The binder covers a patch of a DUF1980 domain-containing protein from Lachnospiraceae, where a loop and a short strand lead into a helix. Hydrophobic side chains mingle there with polar and acidic ones.

Target: MKKLVLLLSLCFLVGCASDTTTPKSPEENTTTLTSQDQSKSTVTLNDVFVGDINFVAQLDAIFNEIDDYIGKTIHMEGLVTTVAENDLGYKYAITRYYDLPDGDHFHTISVGLNCTYDGSWPKEGSWAQIEGIIETIDIDGEAYPIVRVTKLTPKATPGLEKVSS

Starting design, an 88-residue minibinder: MEEEIKKIIKESKALKEAMKEGKKEYGKINLPEEVPVSEKYKLFGQLLKDLGGKLRFIVNVIKNGELVAIVALDEDGEILEIEEYEED

The predicted pose of the binder on its target:
């Protein structure tokens, strides 16, 4: 079954996080920029690339067919977005905006994947490129995708913040 | 490079065969690693549903082990969009 509706429900939670979130000082140690060691890696069928033209469709497939994606390496970029407070161990997602039609109106929603990462996150609203492993987390007996980020590259210039597919 | 990518997509018999099989069943489609136009290019494809439920083929174009384009095809194999990436 399902669909974009499930993806949207999860993304709404990501986008509607908080009003009174106390800003948290990150440990201001090492520079969070750069530090990209380009180790040569050949693309395989275990790589999932999420670009501008397939953003929503690819994420929808990941939500609806999660068993086909577990363990694969996903490559995506977007806005660093604070996730609603939870006890599940993640605080951020990588998202973009999408205008969902609704009759004679449409709703702008946030579409993305929740992430875990042991390194530092750039501030909310900045653009980041990530590479990570697709895993699942159990929420009320259902498996939902998350990304265990292994490489995060902040970008000074955002890409396409609103996607149409 | 867009012209070369279009040629690779339009001339690949393996892609056409994979699309036929994928239309019978929603899911992932593995394309052959070789392409008829250039030995440097590999295609990896995936069958996805768009928001309206229509099937689309998303093809990753790999050159020398790196992603250089994502191509969206409709159910008939016609190119809808190409997103190119710079080579490094």
């Amino acid at each position: 079954m399902k669909k974009l509706v499930l993806l949207l429900s999860l993304c709404f939670l990501v986008g509607c996080a908080s009003d009174t979130t106390t800003p948290k000082s990150p440990e201001e140690n090492t520079t969070t920029l750069t530090s990209q060691d380009q180790s040569k890696s050949t693309v395989t069928l275990n790589d999932v690339f999420v670009g501008d033209i397939n953003f929503v469709a690819q994420l929808d497939a990941i939500f609806n067919e999660i068993d086909d994606y577990i363990g694969k390496t996903i490559h995506m970029e977007g806005l660093v977005t604070t996730v609603a407070e939870n006890d599940l161990g993640y605080k951020y997602a990588i998202t973009r905006y999408y205008d969902l039609p609704d009759g004679d109106h449409f709703h702008t929603i946030s579409v993305g994947l929740n992430c875990t990462y042991d390194g530092s996150w750039p501030k909310e609203g900045s653009w980041a490129q990530i590479e990570g492993i697709i895993e699942t987390i159990d929420i009320d007996g259902e498996a939902y995708p998350i990304v265990r980020v292994t490489k995060l590259t902040p970008k000074a210039t955002p890409g396409l913040e609103k996607v149409s597919s | 490079m867009e012209e070369e990518i279009k040629k690779i997509i339009k001339e690949s018999k393996a892609l056409k065969e994979a699309m036929k099989e994928g239309k019978k069943e929603y899911g992932k489609i593995n394309l052959p690693e070789e392409v008829p136009v250039s030995e440097k290019y590999k295609l990896f494809g995936q069958l996805l549903k768009d928001l309206g439920g229509k099937l689309r083929f998303i093809v990753n174009v790999i050159k020398n082990g790196e992603l250089v384009a994502i191509v969206a095809l409709d159910e008939d194999g016609e190119i809808l969009e190409i997103e190119e990436y710079e080579e490094d």

All structures and outcomes here are computed, with the judging done at the interface, and none is measured. Each mutant is built on and compared with the template, the best design so far. Substitutions are always in the binder.

## Mutant 1: K24E

K24 sits in the binder's second helix, with no lasting hold on the target. Briefly: what does K24E do to binding?

Prediction: Essentially nothing.

E24 stays clear too, which probably explains why reversing the charge matters so little. The binder's N30 loses touch with target L45, and the template stays.

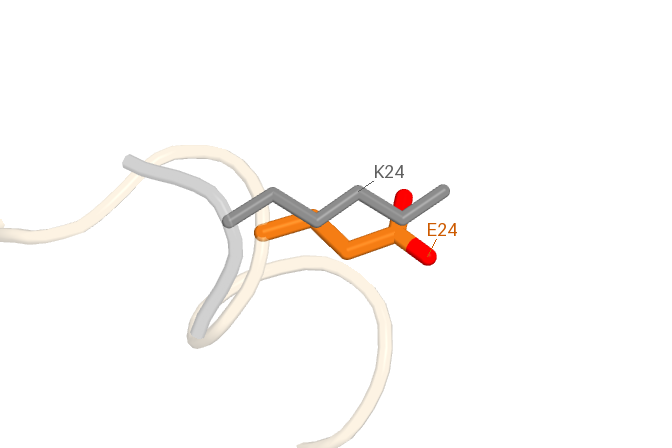
K24E, with no target residue near enough to draw; close-ups show old side chains in gray, new ones in orange and target residues in blue. Only one of the repeated predictions is pictured each time, with dashes for its possible hydrogen bonds; the text follows the consensus of the predictions, so the two can differ.

## Mutant 2: L48F/L67R/V71A/E81A

On the binder's strands, L48 rests against target A57 and Q58, L67 against F49, and E81 against I53, which V71 grazes. True or false: L48F/L67R/V71A/E81A would boost affinity.

Prediction: False; affinity falls sharply.

The mutant has no reliable placement on the target. A charged arginine may suit target F49 poorly, but the substitutions cannot be separated.

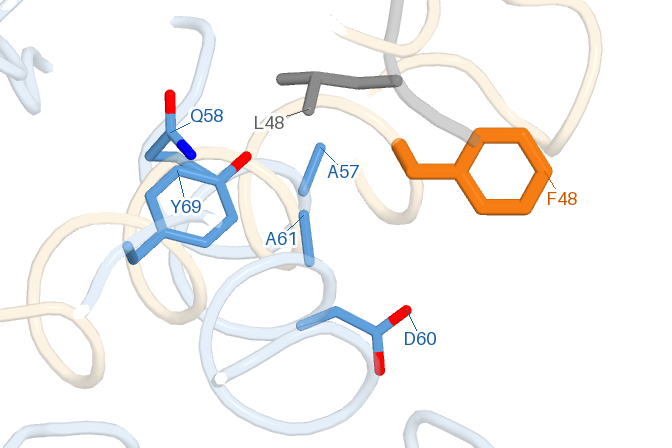
L48F, laid onto the template's pose, with target A57, Q58, D60, A61 and Y69.

## Mutant 3: L48A

The binder's L48, on strand 2, meets the target helix at A57 and Q58. Does L48A reduce affinity?

Prediction: Yes, it seems to drop steeply.

This substitution alone leaves the binding pose uncertain. Alanine is probably too short to fill the space that leucine occupies against the helix.

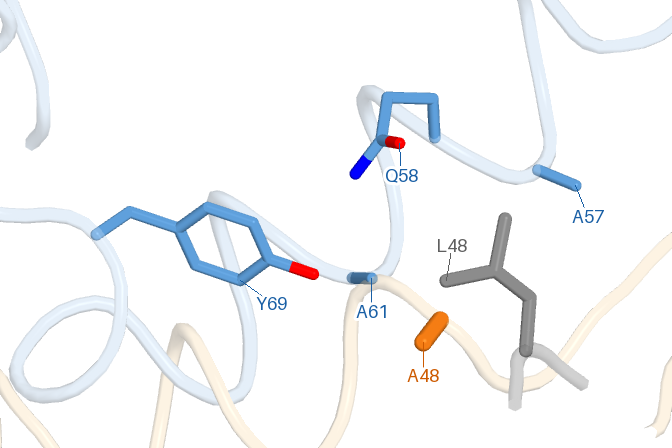
L48A, laid onto the template's pose, with target A57, Q58, A61 and Y69.

## Mutant 4: F44M/Q46M/L51I/I70F

The binder's F44 covers target V43, T44 and L45, and Q46 hydrogen-bonds to target Y69. Its loop residue L51 touches target L4, V56 and Y98, while I70 meets F49 and I53. Would F44M/Q46M/L51I/I70F, if built, beat the template?

Prediction: Probably not; it would fall short.

M44 keeps the old contacts and F70 adds target G51 and N54, but M46 loses the hydrogen bond and I51 only brushes target S165. The pose shifts, creating a salt bridge from binder K49 to target D60 but pulling L48 off the helix. The losses seem to outweigh the gains.

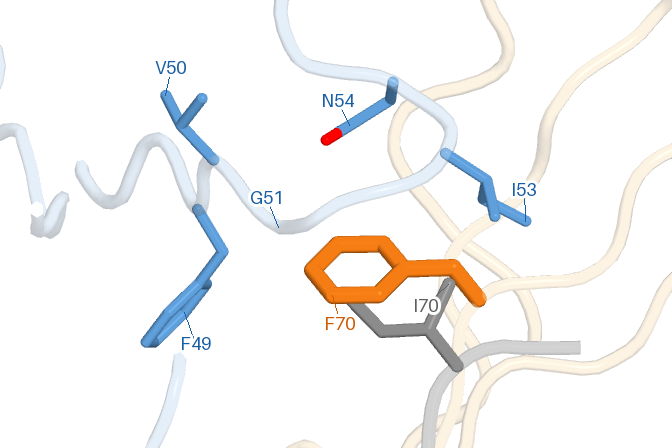
I70F with target F49, V50, G51, I53 and N54.

## Mutant 5: F44L/L48F/L51F/E81A

Binder F44 lies over target V43 to L45, L48 and L51 meet the target helix, and E81 touches target I53. Should F44L/L48F/L51F/E81A be considered a downgrade?

Prediction: Yes, a large one.

No dependable complex emerges. Two new aromatic rings may crowd the helix, although the smaller side chains at 44 and 81 could also be responsible.

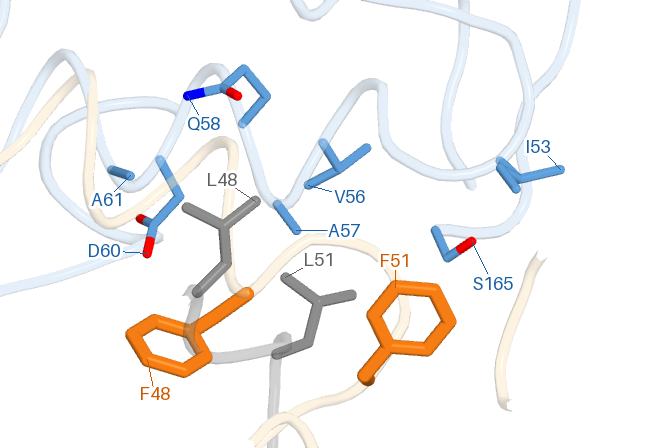
L48F and L51F, laid onto the template's pose, with target I53, V56, A57, Q58, D60, A61 and S165.

## Mutant 6: N30A/L51V/I70V/E81P

Binder N30 touches target L45, L51 reaches L4, V56 and Y98, and I70 and E81 share target I53. How does N30A/L51V/I70V/E81P rate for binding?

Prediction: Very harmful, most likely.

The binder finds no convincing pose. The shorter valines may leave gaps, and proline, lacking a backbone NH, could disrupt strand 5.

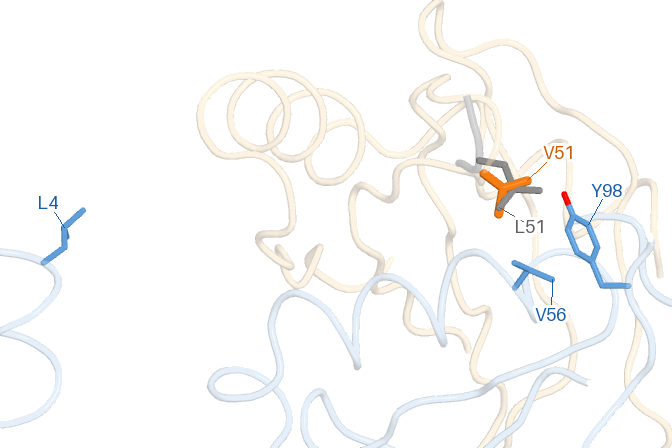
L51V with target L4, V56 and Y98.

## Mutant 7: A72E

A72, on the binder's fourth strand, just brushes target I53. Briefly: how does A72E affect binding?

Prediction: It impairs it.

E72 still only grazes I53, while binder F44 loses target V43 and binder I70 loses F49. A larger side chain here may unsettle the packing, and a charge offers little to an isoleucine.

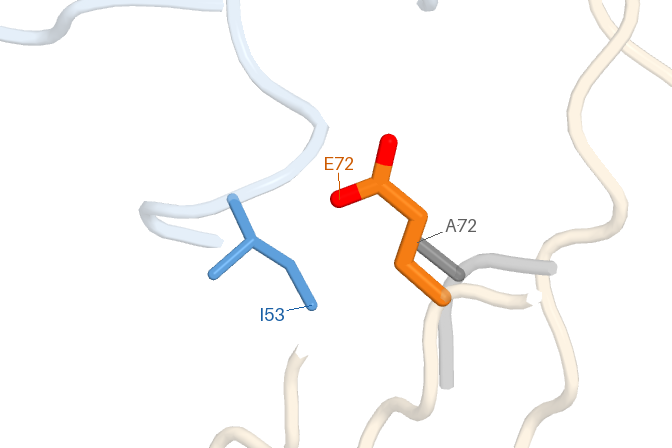
A72E beside target I53.

## Mutant 8: K23L/K24E/P32Q/V35I

Binder K23 and K24 lie in helix 2, P32 in a loop and V35 in strand 1, none in regular contact with the target. True or false: K23L/K24E/P32Q/V35I would raise affinity.

Prediction: True, affinity goes up.

Q32 lightly touches target L45, and binder N30 lets go of it. These contacts hardly explain the gain, and K24E was neutral alone, so a subtler change in the binder's shape may be involved. All four substitutions enter the template.

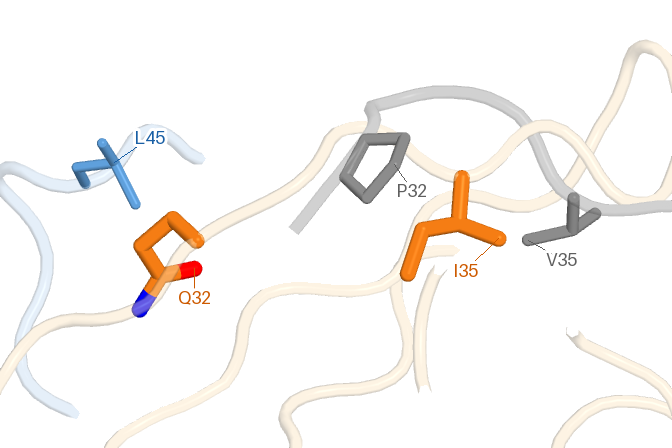
P32Q and V35I near target L45, with the old binder laid onto the new pose.

## Mutant 9: E25D/I29K/L31E/F44L

Of these binder residues, only F44 has a steady grip, on target V43 to L45. E25 is in helix 2, and I29 and L31 are in the following loop. Does E25D/I29K/L31E/F44L reduce affinity?

Prediction: Yes, it appears to decrease greatly.

The pose becomes unreliable. F44L also featured in mutant 5, making loss of the ring a suspect, though new charges in the loop may matter too.

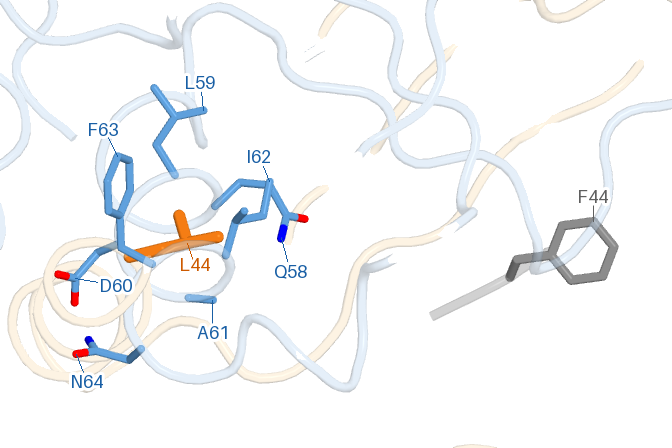
F44L, laid onto the template's pose, with target Q58 through N64.

## Mutant 10: I29L/E66R/A72P/E83R

Binder I29 stands clear, E66 skims target V43 and A72 skims I53. E83, on strand 5, nestles against target G51, D52 and I53, hydrogen-bonding to the backbone of the latter two. Would I29L/E66R/A72P/E83R outdo the template?

Prediction: Probably not; it would fall far short.

No trustworthy pose results. Arginine might seem a better neighbor for target D52, but it cannot accept hydrogen bonds from backbone NH groups as glutamate can. Proline in strand 4 is another plausible cause.

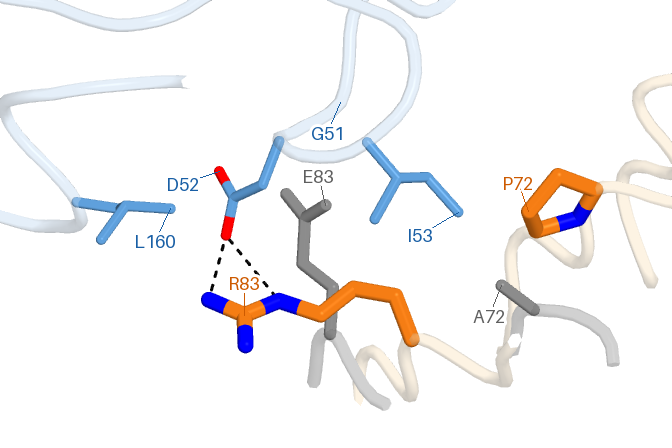
E83R and A72P with target G51, D52, I53 and L160.

## Mutant 11: L48M/L51V/L67M/E83R

Binder L48 meets target A57 and Q58, L51 now meets L7, V56 and Y98, and L67 meets F49. E83 holds the target loop at D52 and I53. Is L48M/L51V/L67M/E83R a downgrade?

Prediction: Yes, a severe one.

The binder's placement is again in doubt. The leucine replacements stay hydrophobic, so side-chain shape may matter, or losing E83's hydrogen bonds may be enough.

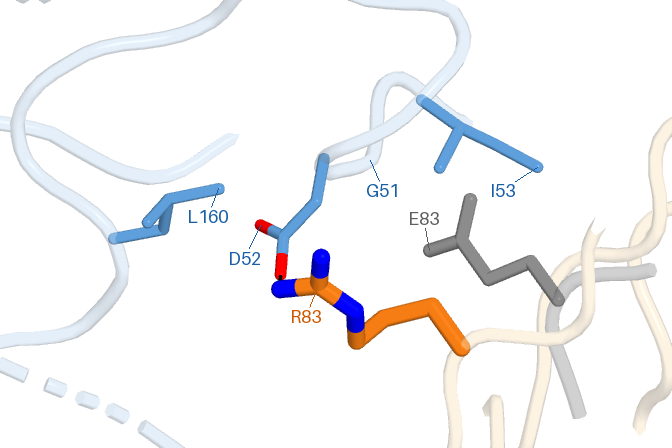
E83R with target G51, D52, I53 and L160.

## Mutant 12: D88N

D88, the binder's last residue, has no persistent target contact. How does D88N rate for binding?

Prediction: Neutral, most likely.

N88 hydrogen-bonds to target D37, but a bond from a presumably mobile chain end may be worth little. The template keeps D88.

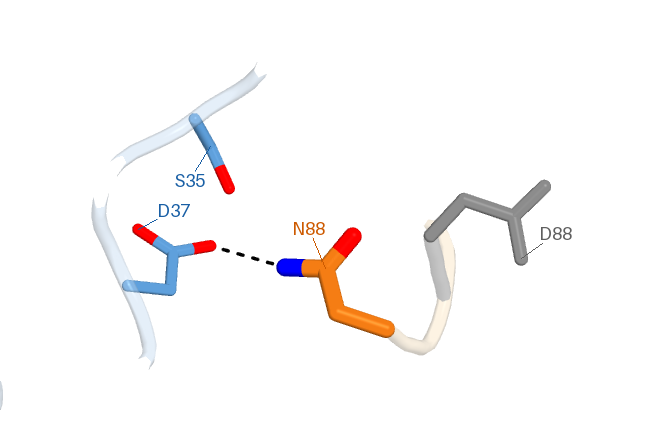
D88N with target S35 and D37.

## Mutant 13: I29R

I29 sits in a binder loop without engaging the target. Briefly: what does I29R do to binding?

Prediction: It improves it.

R29 forms a salt bridge with target D68, probably because its long, positive side chain can reach an acid that isoleucine cannot pair with. Lysine was here in mutant 9, but three other substitutions obscured its effect. R29 joins the template.

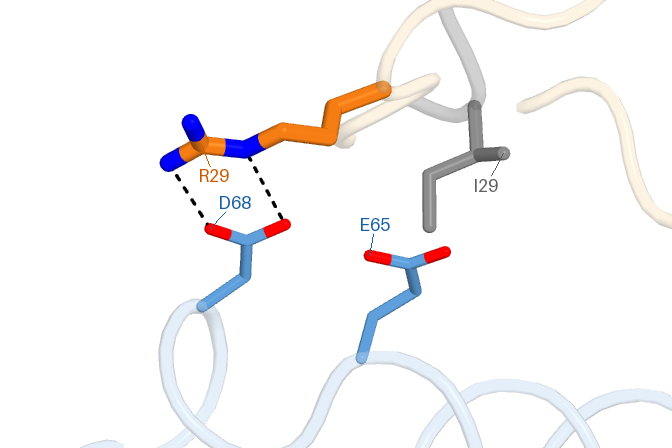
I29R with target E65 and D68, with the old binder laid onto the new pose.

## Mutant 14: Q32E/L51W/G65N/D88Y

In the current template, Q32 hydrogen-bonds to the backbone of target D47, and L51 touches target L7, V56, D60 and Y98. Binder G65 pairs backbone to backbone with target V43, while D88 is free. True or false: Q32E/L51W/G65N/D88Y would boost affinity.

Prediction: False; affinity goes down.

W51 trades target L7 for L100 and I109 and hydrogen-bonds to D60. N65 bonds to the backbone of target S41 and V43, and Y88 stays free. However, E32 loses its bond to D47 and binder L31 slips off target D68. Those losses may outweigh the added contacts.

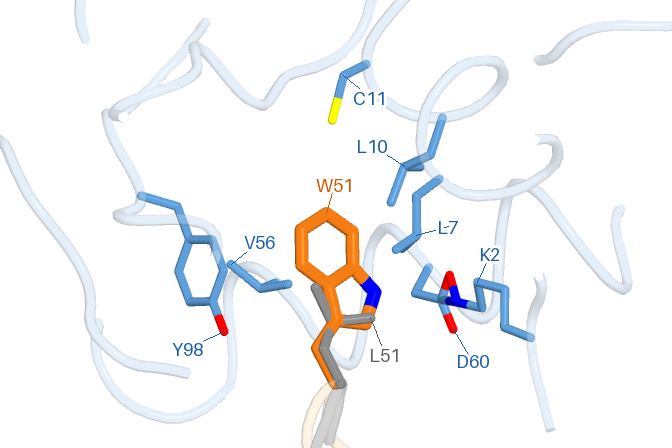
L51W with target K2, L7, L10, C11, V56, D60 and Y98.

## Mutant 15: K16Y/L23K/R29I/E81K

Binder K16 and L23, in helix 2, do not engage the target. R29 pairs with target D68, and E81 leans on I53. Does K16Y/L23K/R29I/E81K reduce affinity?

Prediction: Yes, it seems to.

Y16 and K23 stay clear, and K81 still touches target I53. I29 merely grazes target E65, and binder L31 leaves D68. Given mutant 13, the missing salt bridge is a likely contributor.

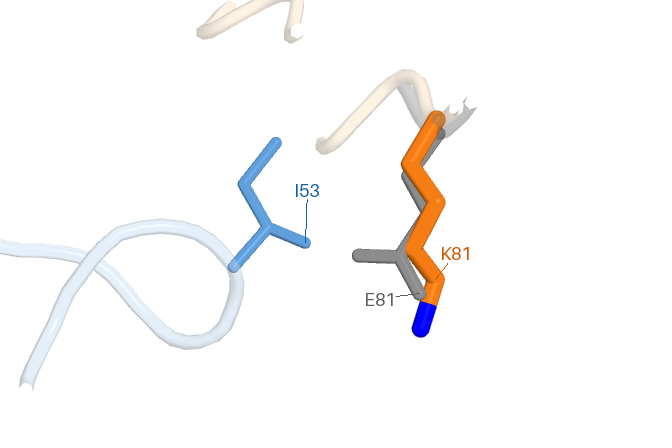
E81K beside target I53.

## Mutant 16: F44R/R56Q/I62K/A72L

Binder F44 and I62 both touch target V43, with F44 also covering T44 and L45. Binder R56 hydrogen-bonds to target S165, and A72 brushes I53. Would F44R/R56Q/I62K/A72L bind better than the template?

Prediction: Probably not; it would be far behind.

The pose shifts. R44 retains only target L45, K62 moves to F49, and Q56 and L72 make glancing contacts. Binder R29 gains a salt bridge to target E65, but Q32 and G65 lose their hydrogen bonds. Charged side chains probably suit the hydrophobic patch around target V43 poorly.

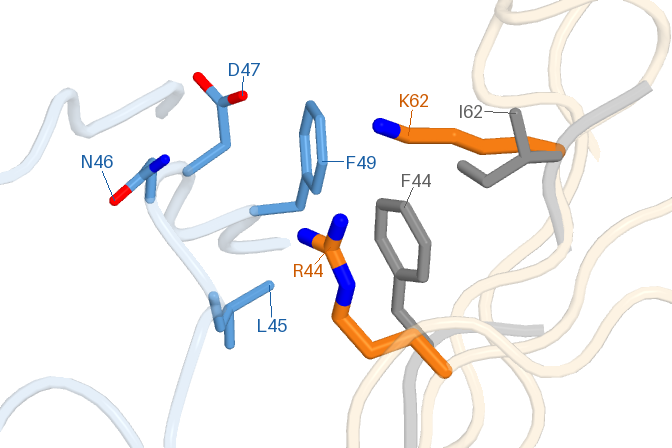
F44R and I62K with target L45, N46, D47 and F49, with the old binder laid onto the new pose.

## The final design

The best design is mutant 13, carrying K23L/K24E/I29R/P32Q/V35I. It has a confidently modelled interface and is predicted to bind far better than the start.

Final sequence: MEEEIKKIIKESKALKEAMKEGLEEYGKRNLQEEIPVSEKYKLFGQLLKDLGGKLRFIVNVIKNGELVAIVALDEDGEILEIEEYEED

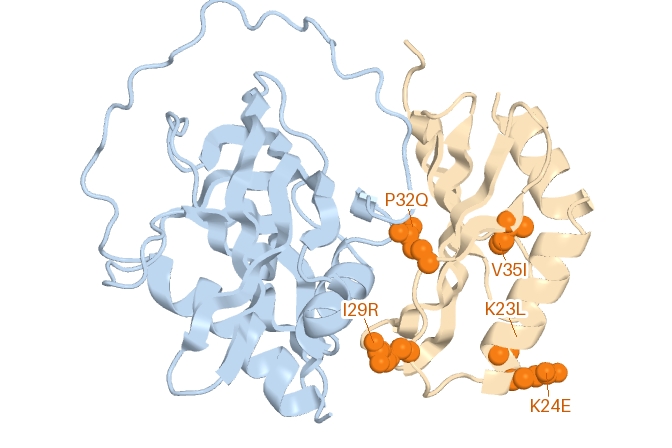
The final complex, with the target in pale blue, the binder in pale orange and side chains that differ from the start as orange spheres.

## What this target wants

The predictions favor a hydrophobic binder face: F44 and I62 over target V43, L48 against A57 and Q58, L51 against V56 and Y98, L67 on F49, and I70 on I53. L48 has the most direct evidence, since the others were changed only in groups.

Around that face, they favor well-placed polar partners, most clearly R29 for target D68. The best design also has Q32 bonded to target D47's backbone, Q46 to Y69, R56 to S165, G65 to V43's backbone, and E83 to the backbone of D52 and I53.

They argue against shrinking binder L48 or putting glutamate at 72 and, more tentatively, against prolines in the strands, arginine at 83 and charges facing target V43 or F49. Extra contacts alone do not ensure better predicted binding, so additions should preserve the existing packing and hydrogen bonds.